# Mutating a minibinder against an acidic ankyrin repeat surface

A helical surface crowded with glutamate, aspartate and glutamine is well solvated, and a binder has to compensate for the water it displaces. That was the problem posed by this target, an ankyrin repeat domain-containing protein from Actinomycetes.

Target sequence: MTEHGPNTQSAQSALSSLRDRAAQGVPGAVEELTGLAAELGDMNELRRLADAGHADATDELIQLASERGDLAELRRLADGGNATATDQLIELATELDDLAELRRLADRGNVTAAEQLAELTAE

Starting binder sequence: SLERFRRFNKLFQSPVKIVRIDGEKYKVRIALFRDRRTGRLYLEIVVIKDGVRYVEIIPLSSQ

Computed backbone of the complex, before any changes:
Amino acid sequence: MTEHGPNTQSAQSALSSLRDRAAQGVPGAVEELTGLAAELGDMNELRRLADAGHADATDELIQLASERGDLAELRRLADGGNATATDQLIELATELDDLAELRRLADRGNVTAAEQLAELTAE
Amino acid sequence: SLERFRRFNKLFQSPVKIVRIDGEKYKVRIALFRDRRTGRLYLEIVVIKDGVRYVEIIPLSSQ
Repeated sequence: MTEHGPNTQSAQSALSSLRDRAAQGVPGAVEELTGLAAELGDMNELRRLADAGHADATDELIQLASERGDLAELRRLADGGNATATDQLIELATELDDLAELRRLADRGNVTAAEQLAELTAE
Repeated sequence: SLERFRRFNKLFQSPVKIVRIDGEKYKVRIALFRDRRTGRLYLEIVVIKDGVRYVEIIPLSSQ
């Protein structure tokens, strides 16, 4: 009698399978991996894909960080030169009244952050 | 399902604007989303007052 355990398809097992297919160059695998990582909220997987240069993963990472209010993730991407992350960081900081973040960006030459800071502190 | 998680694609997000009405400050921003399943466009309006977030979603193809 063959012993078996339940054949459980876990989120990590699905990610691992898609990761292998993406590494092999299977068409569509990166897109599927990105979508699953975004659904699961797997910031590490999205970050890995973004670091590998996959623009859709960068967009998903930024969206997820924005949804979570993850200033640290947005700041990391913005400091690395990502213009979309910079925009989202400014908008999130503005929503949260994070004047220190806006001032930091303005001090580094970001005109939009300076404008938002001025608008938040006016009147 | 995975499809529901990824149903909407954000196409545009405005800067946050400070709007003063009767001496009260409101933070306002809008965003444009496309429903990936139907291709329909939706306008999201977010207003923040005293840390409370109000959201309205308006279909743009009312014709």

All structures and binding effects described here were predicted, and none was measured. The 63-residue starting binder had no reliable placement on the target. Each design was made from the best sequence up to that point, called the parent sequence.

## I18N and R20K

The binder mutations I18N and R20K were predicted to impair binding. They made a hydrophobic position on strand 2 polar and replaced a nearby guanidinium with an amine. Neither parent nor variant docked convincingly, so contacts could not explain the decline.

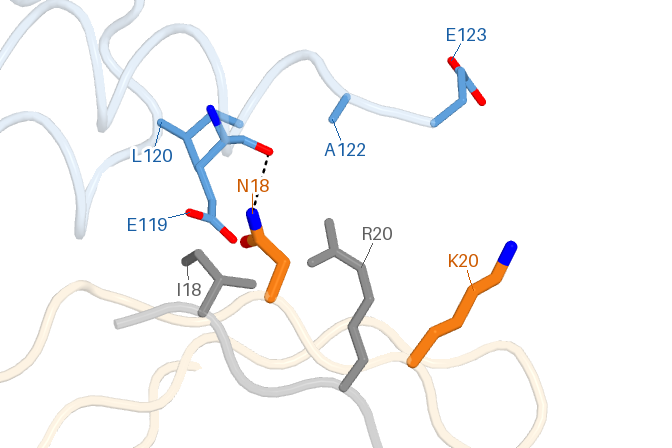
I18N and R20K near target E119, L120, A122 and E123, with old side chains gray, new ones orange and target residues blue. Throughout, dashed lines are the polar contacts of just the one model drawn; the text goes by what most predictions agree on, which may be fewer bonds.

## L2F and Q13H

With L2F and Q13H, predicted affinity was essentially unchanged. Adding rings to the binder's N-terminal loop and strand 1 left its placement unresolved, and neither mutation was kept.

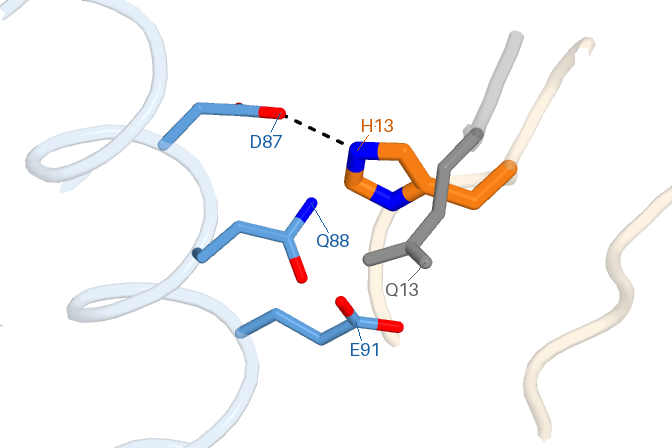
Q13H near target D87, Q88 and E91.

## F5T and V16K

The design carrying F5T and V16K ranked worse. Two hydrophobic loop residues became polar and charged, respectively, but there was no dependable interface from which to read a cause. The starting binder remained the parent sequence.

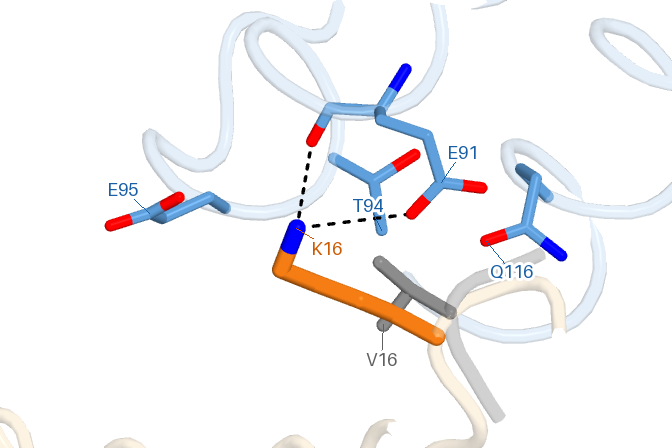
V16K beside target E91, T94, E95 and Q116.

## K10R and F33Y

Together, K10R and F33Y were predicted to improve binding greatly. The binder now adopted a defined pose. Its R10, on strand 1, lay against target Q63, made a backbone hydrogen bond to it, and also hydrogen-bonded to target S66 and Q88. Binder Y33, on strand 3, only grazed target Q63 and E67.

Arginine's flat guanidinium can donate hydrogen bonds across a wider span than lysine's amine, which may suit this polar cluster. The mutations arrived together, however, so the gain could not be assigned to either. Both entered the parent sequence.

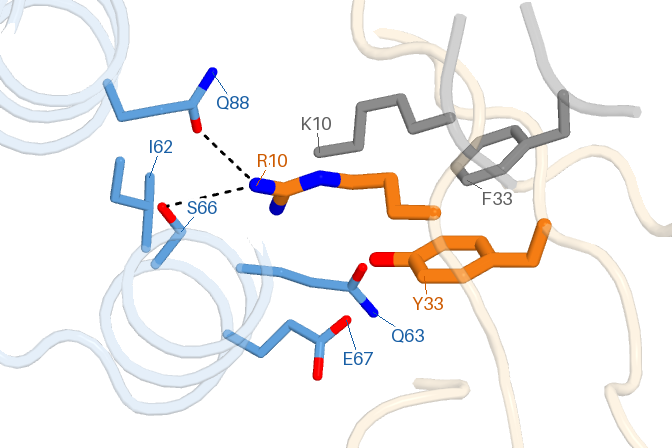
K10R and F33Y with target Q63, S66, E67 and Q88.

## I18Q

Predicted affinity was far lower with I18Q. In the parent, this strand 2 isoleucine rested against target E119 and L120; with glutamine, the binder lost its defined placement. A polar amide was probably a poor partner for the leucine and the glutamate's aliphatic stem, so I18 stayed.

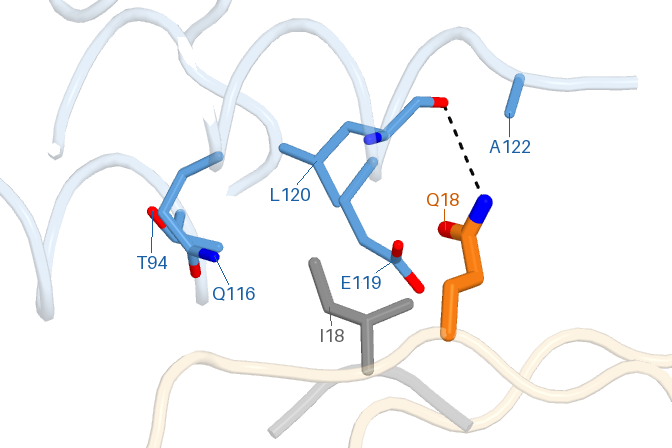
I18Q beside target Q116, E119 and L120.

## R10K and Q13H

The combination of R10K and Q13H came out far behind in the prediction. Binder R10 and Q13 had both hydrogen-bonded to target Q88 from strand 1, with R10 also engaging Q63 and S66. No reliable pose remained. Lysine preserved the charge, suggesting that hydrogen-bond geometry at one or both positions mattered.

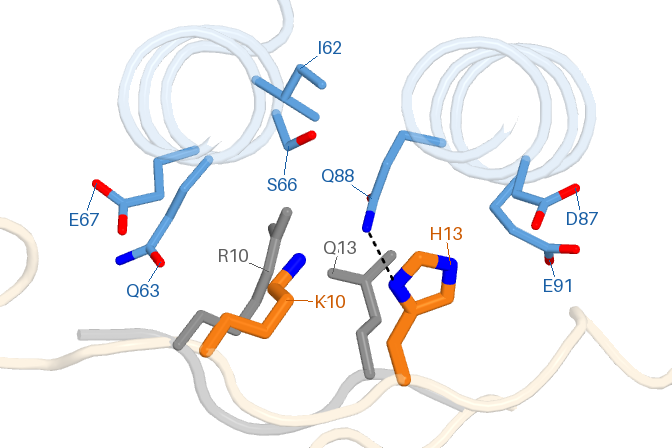
R10K and Q13H with target Q63, S66, Q88 and E91.

## R10P and Y33F

Introducing R10P and Y33F was predicted to diminish binding sharply. Proline lacked both the backbone NH and the side-chain donors that binder R10 could offer target Q63, S66 and Q88, and it generally fits strands poorly. Y33F removed a hydroxyl from a residue in marginal contact. The variant could not be placed with confidence, and the two effects were not separable.

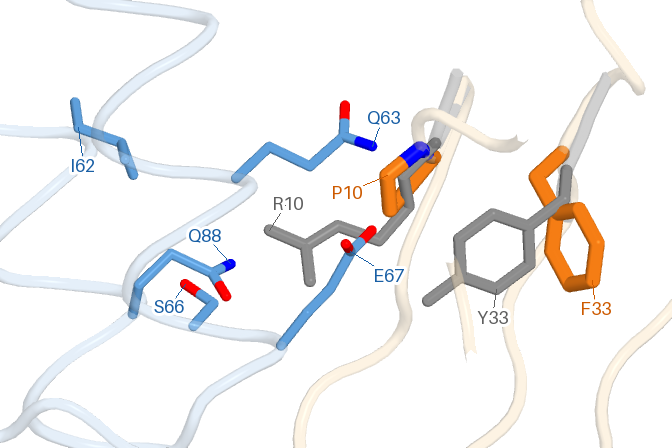
R10P and Y33F overlaid on the parent's pose, near target Q63, S66, E67 and Q88.

## E3Y and R20N

The E3Y and R20N design ranked far worse. In the parent, loop residue E3 merely brushed target E67, while R20 on strand 2 hydrogen-bonded to the backbone of target E119 and A122. Asparagine may have been too short to reach those groups, although the new tyrosine could also have contributed to the loss of a defined pose.

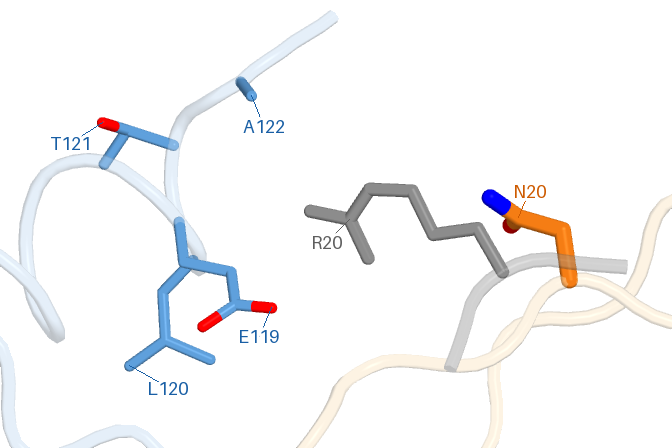
R20N near target E119, L120, T121 and A122.

## R7K and F8R

A large drop in predicted affinity followed R7K and F8R. In this binder loop, R7 had no persistent partner and F8 bonded to target Q63 through its backbone. Those contacts did not explain why the variant no longer docked reliably. Extra positive charge was evidently no guarantee of improvement, even against an acidic target.

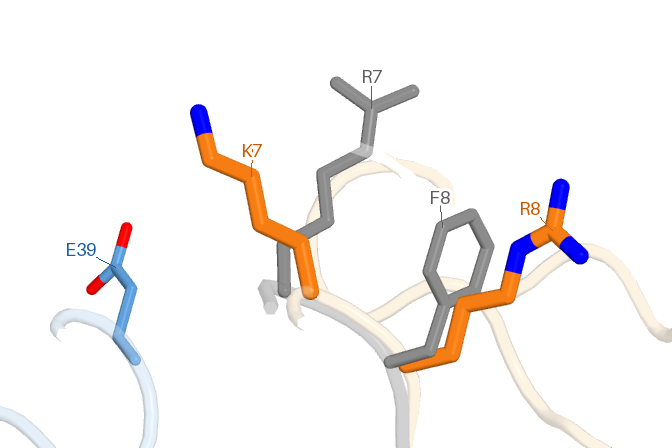
R7K and F8R overlaid on the parent's pose, with target E39.

## R10K and P15V

Pairing R10K with P15V was predicted to impair binding severely. Binder P15 had only skimmed target E91, whereas R10 had linked target Q63, S66 and Q88. The pose again became uncertain with lysine at position 10, consistent with a need for guanidinium, though removing proline might also have loosened the loop.

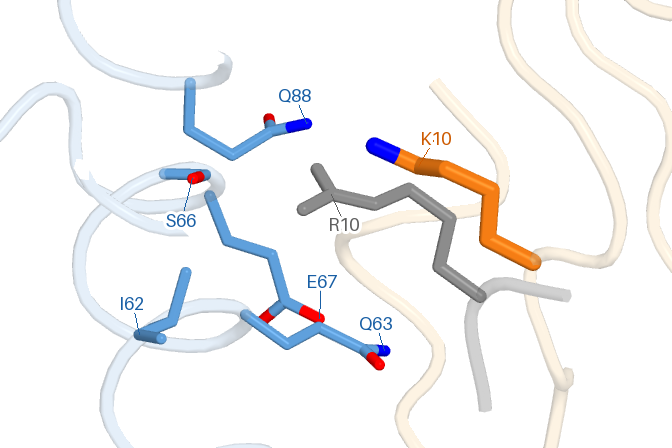
R10K among target I62, Q63, S66, E67 and Q88.

## E3R and R29K

With E3R and R29K, the design came out behind in the prediction. Binder R3 found no lasting partner. On strand 3, K29 kept the salt bridge that R29 had made to target E95 and added one to E91, while binder R6 gained contact with target E60.

However, binder F8 and R10 lost their backbone hydrogen bonds to target Q63, and R10 no longer lay against it. These losses may have outweighed the added ion pair.

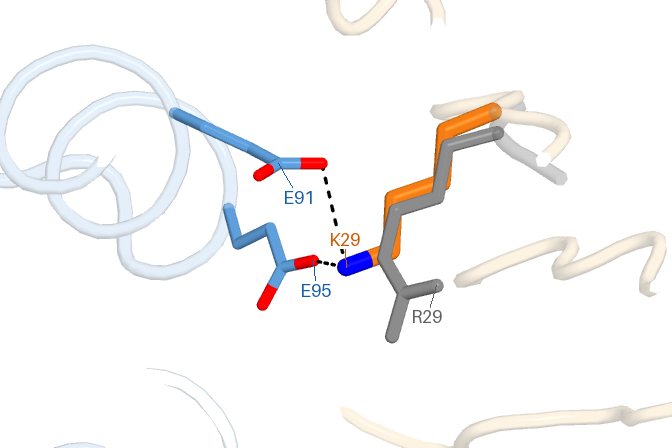
R29K with target E91 and E95.

## R10F and P15A

Predicted affinity was lower for R10F with P15A. Binder A15 made the same glancing contact with target E91 as proline had. F10, whose ring lacks hydrogen-bond donors, gave up the bonds to target S66 and Q88 and scarcely reached Q63. The binder shifted, and its F8 backbone let go of Q63. Aromatic bulk appeared to be a poor substitute for the polar network.

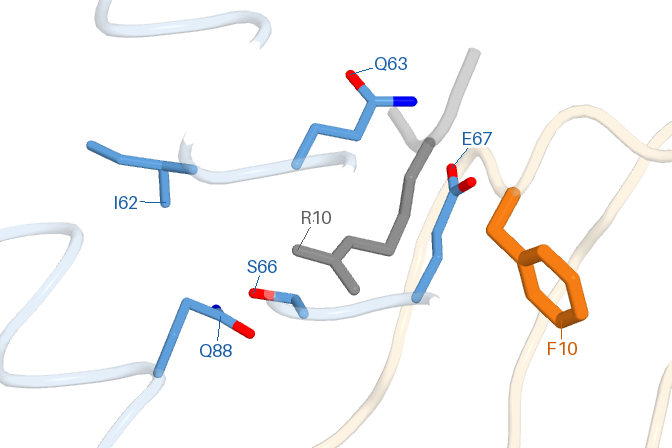
R10F near target Q63, S66 and Q88.

## V16L and P59E

The V16L and P59E design ranked about level with the parent. Binder loop residue L16 retained the backbone hydrogen bonds to target E91 and Q116 and the packing against T94 and E95, though not against E91. Position 59, on strand 5, had no steady contact before or after, and binder R10 lost its backbone bond to target Q63. Bonding through the main chain may explain the tolerance at position 16. Neither mutation was carried forward.

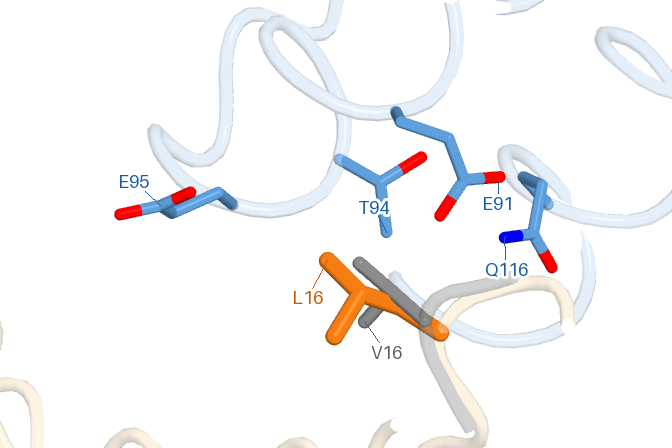
V16L beside target E91, T94, E95 and Q116.

## R10H

On its own, R10H was predicted to diminish binding. Histidine still touched and hydrogen-bonded to target Q63, but no longer bonded to S66 or Q88. The pose moved, bringing binder F5 against target E39. Binder F8 lost its bond to target Q63, Q13 its bond to Q88, and V16 its packing against E95.

This design isolated the value of arginine at position 10, probably its reach across several polar partners at once. R10 was retained.

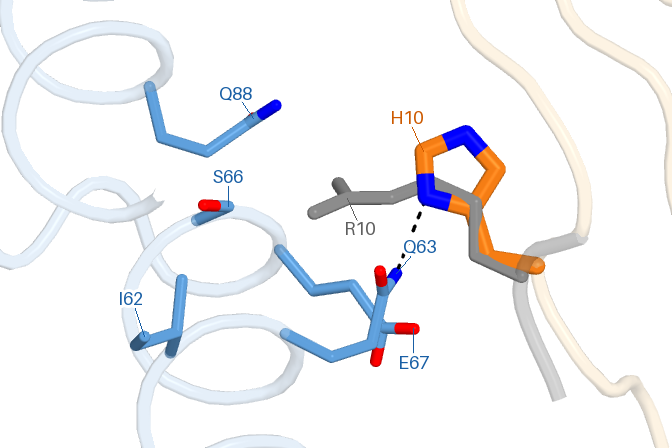
R10H with target Q63, S66 and Q88.

## R6G and I48F

The design with R6G and I48F fell far behind in the prediction. Binder loop residue R6 had rested against target E39 and G41, and I48 on strand 4 against target E95. The variant had no trustworthy pose. Removing a cation near E39, crowding E95 with a larger ring, or both could have been responsible.

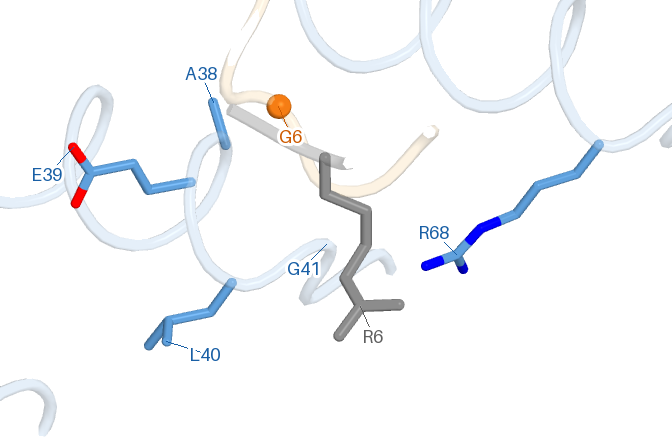
R6G near target A38, E39, L40, G41 and R68.

## N9R and R53K

The mutations N9R and R53K were predicted to boost binding. On strand 1, N9 had hardly touched target Q63, whereas R9 lay along target E60 and formed a salt bridge with it. On strand 5, K53 turned a faint contact with target E95 into a salt bridge, although binder V16 stopped packing there.

Both new side chains paired a cation with a carboxylate, so either could have supplied the gain. Both joined the parent sequence.

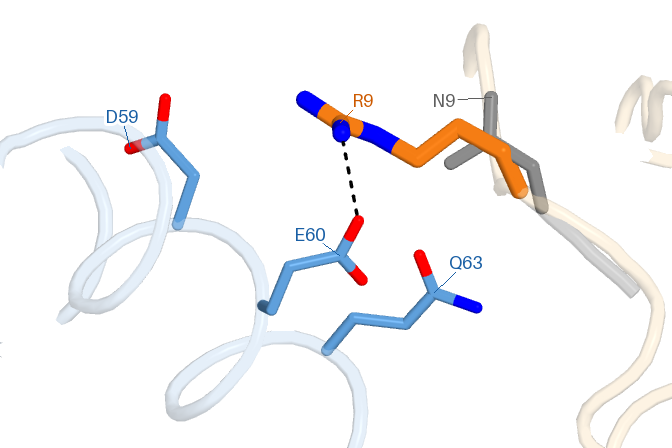
N9R beside target D59, E60 and Q63.

## F8G

Predicted affinity was higher with F8G. Glycine preserved this loop position's backbone hydrogen bond to target Q63. Elsewhere, binder Y33 gained a hydrogen bond to target E67, and binder R6 lost contact with target L64. The phenyl ring was dispensable, and glycine's small size or conformational freedom may have let neighboring residues settle more favorably. The mutation was kept.

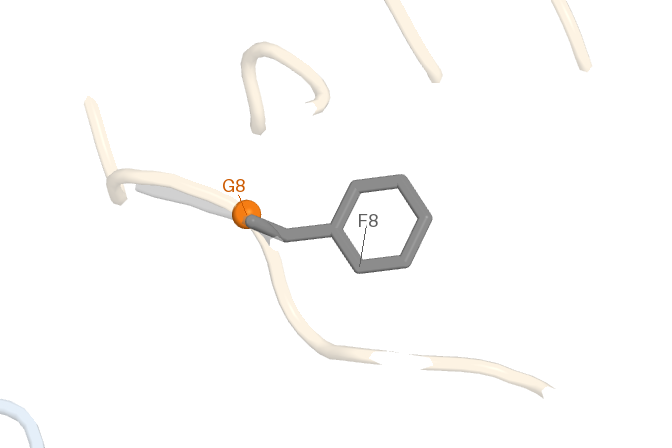
F8G, with no target residue close enough to be drawn.

## The design with F8G, N9R, K10R, F33Y and R53K

The best design overall carried these five mutations. It ranked far better than the starting binder and had a confidently predicted interface.

Final binder sequence: SLERFRRGRRLFQSPVKIVRIDGEKYKVRIALYRDRRTGRLYLEIVVIKDGVKYVEIIPLSSQ

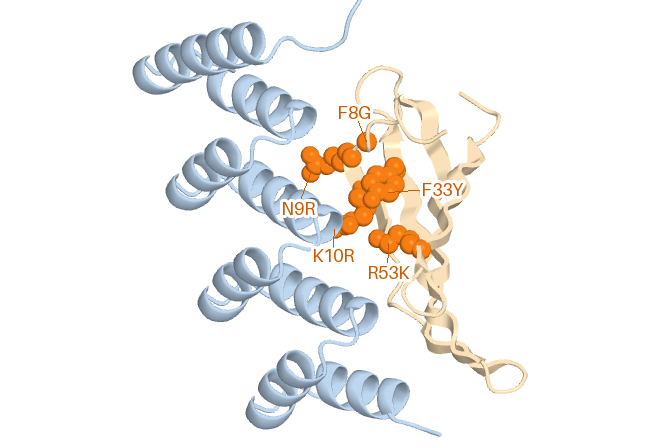
The final complex, with the target pale blue, the binder pale orange and side chains that differ from the start as orange spheres.

## What the predictions favored

The predictions favored arginine at binder position 10, spanning target Q63, S66 and Q88, and hydrophobic isoleucine at position 18 against target E119 and L120. Single mutations supported both choices, as well as glycine over phenylalanine at position 8. Binder positions 8 and 16 hydrogen-bonded through their backbones, with valine or leucine tolerated at 16. Binder Q13 and Y33 supplied hydrogen bonds to target Q88 and E67, respectively, and the long R20 side chain reached the target backbone at E119 and A122.

Around these contacts, the modelled interface paired cations with specific acids: binder R6 and R37 with target E39, R9 and R36 with E60, R29 and K53 with E95, and K27 with D97. Binder I48 also packed against E95. None of these pairings was tested in isolation.

The predictions disfavored replacing R10 or making position 18 polar. Paired mutations also cautioned, less conclusively, against shortening R6 or R20 and enlarging I48. Added positive charge was favored in the design where it met a carboxylate while leaving the hydrogen bonds around target Q63 intact.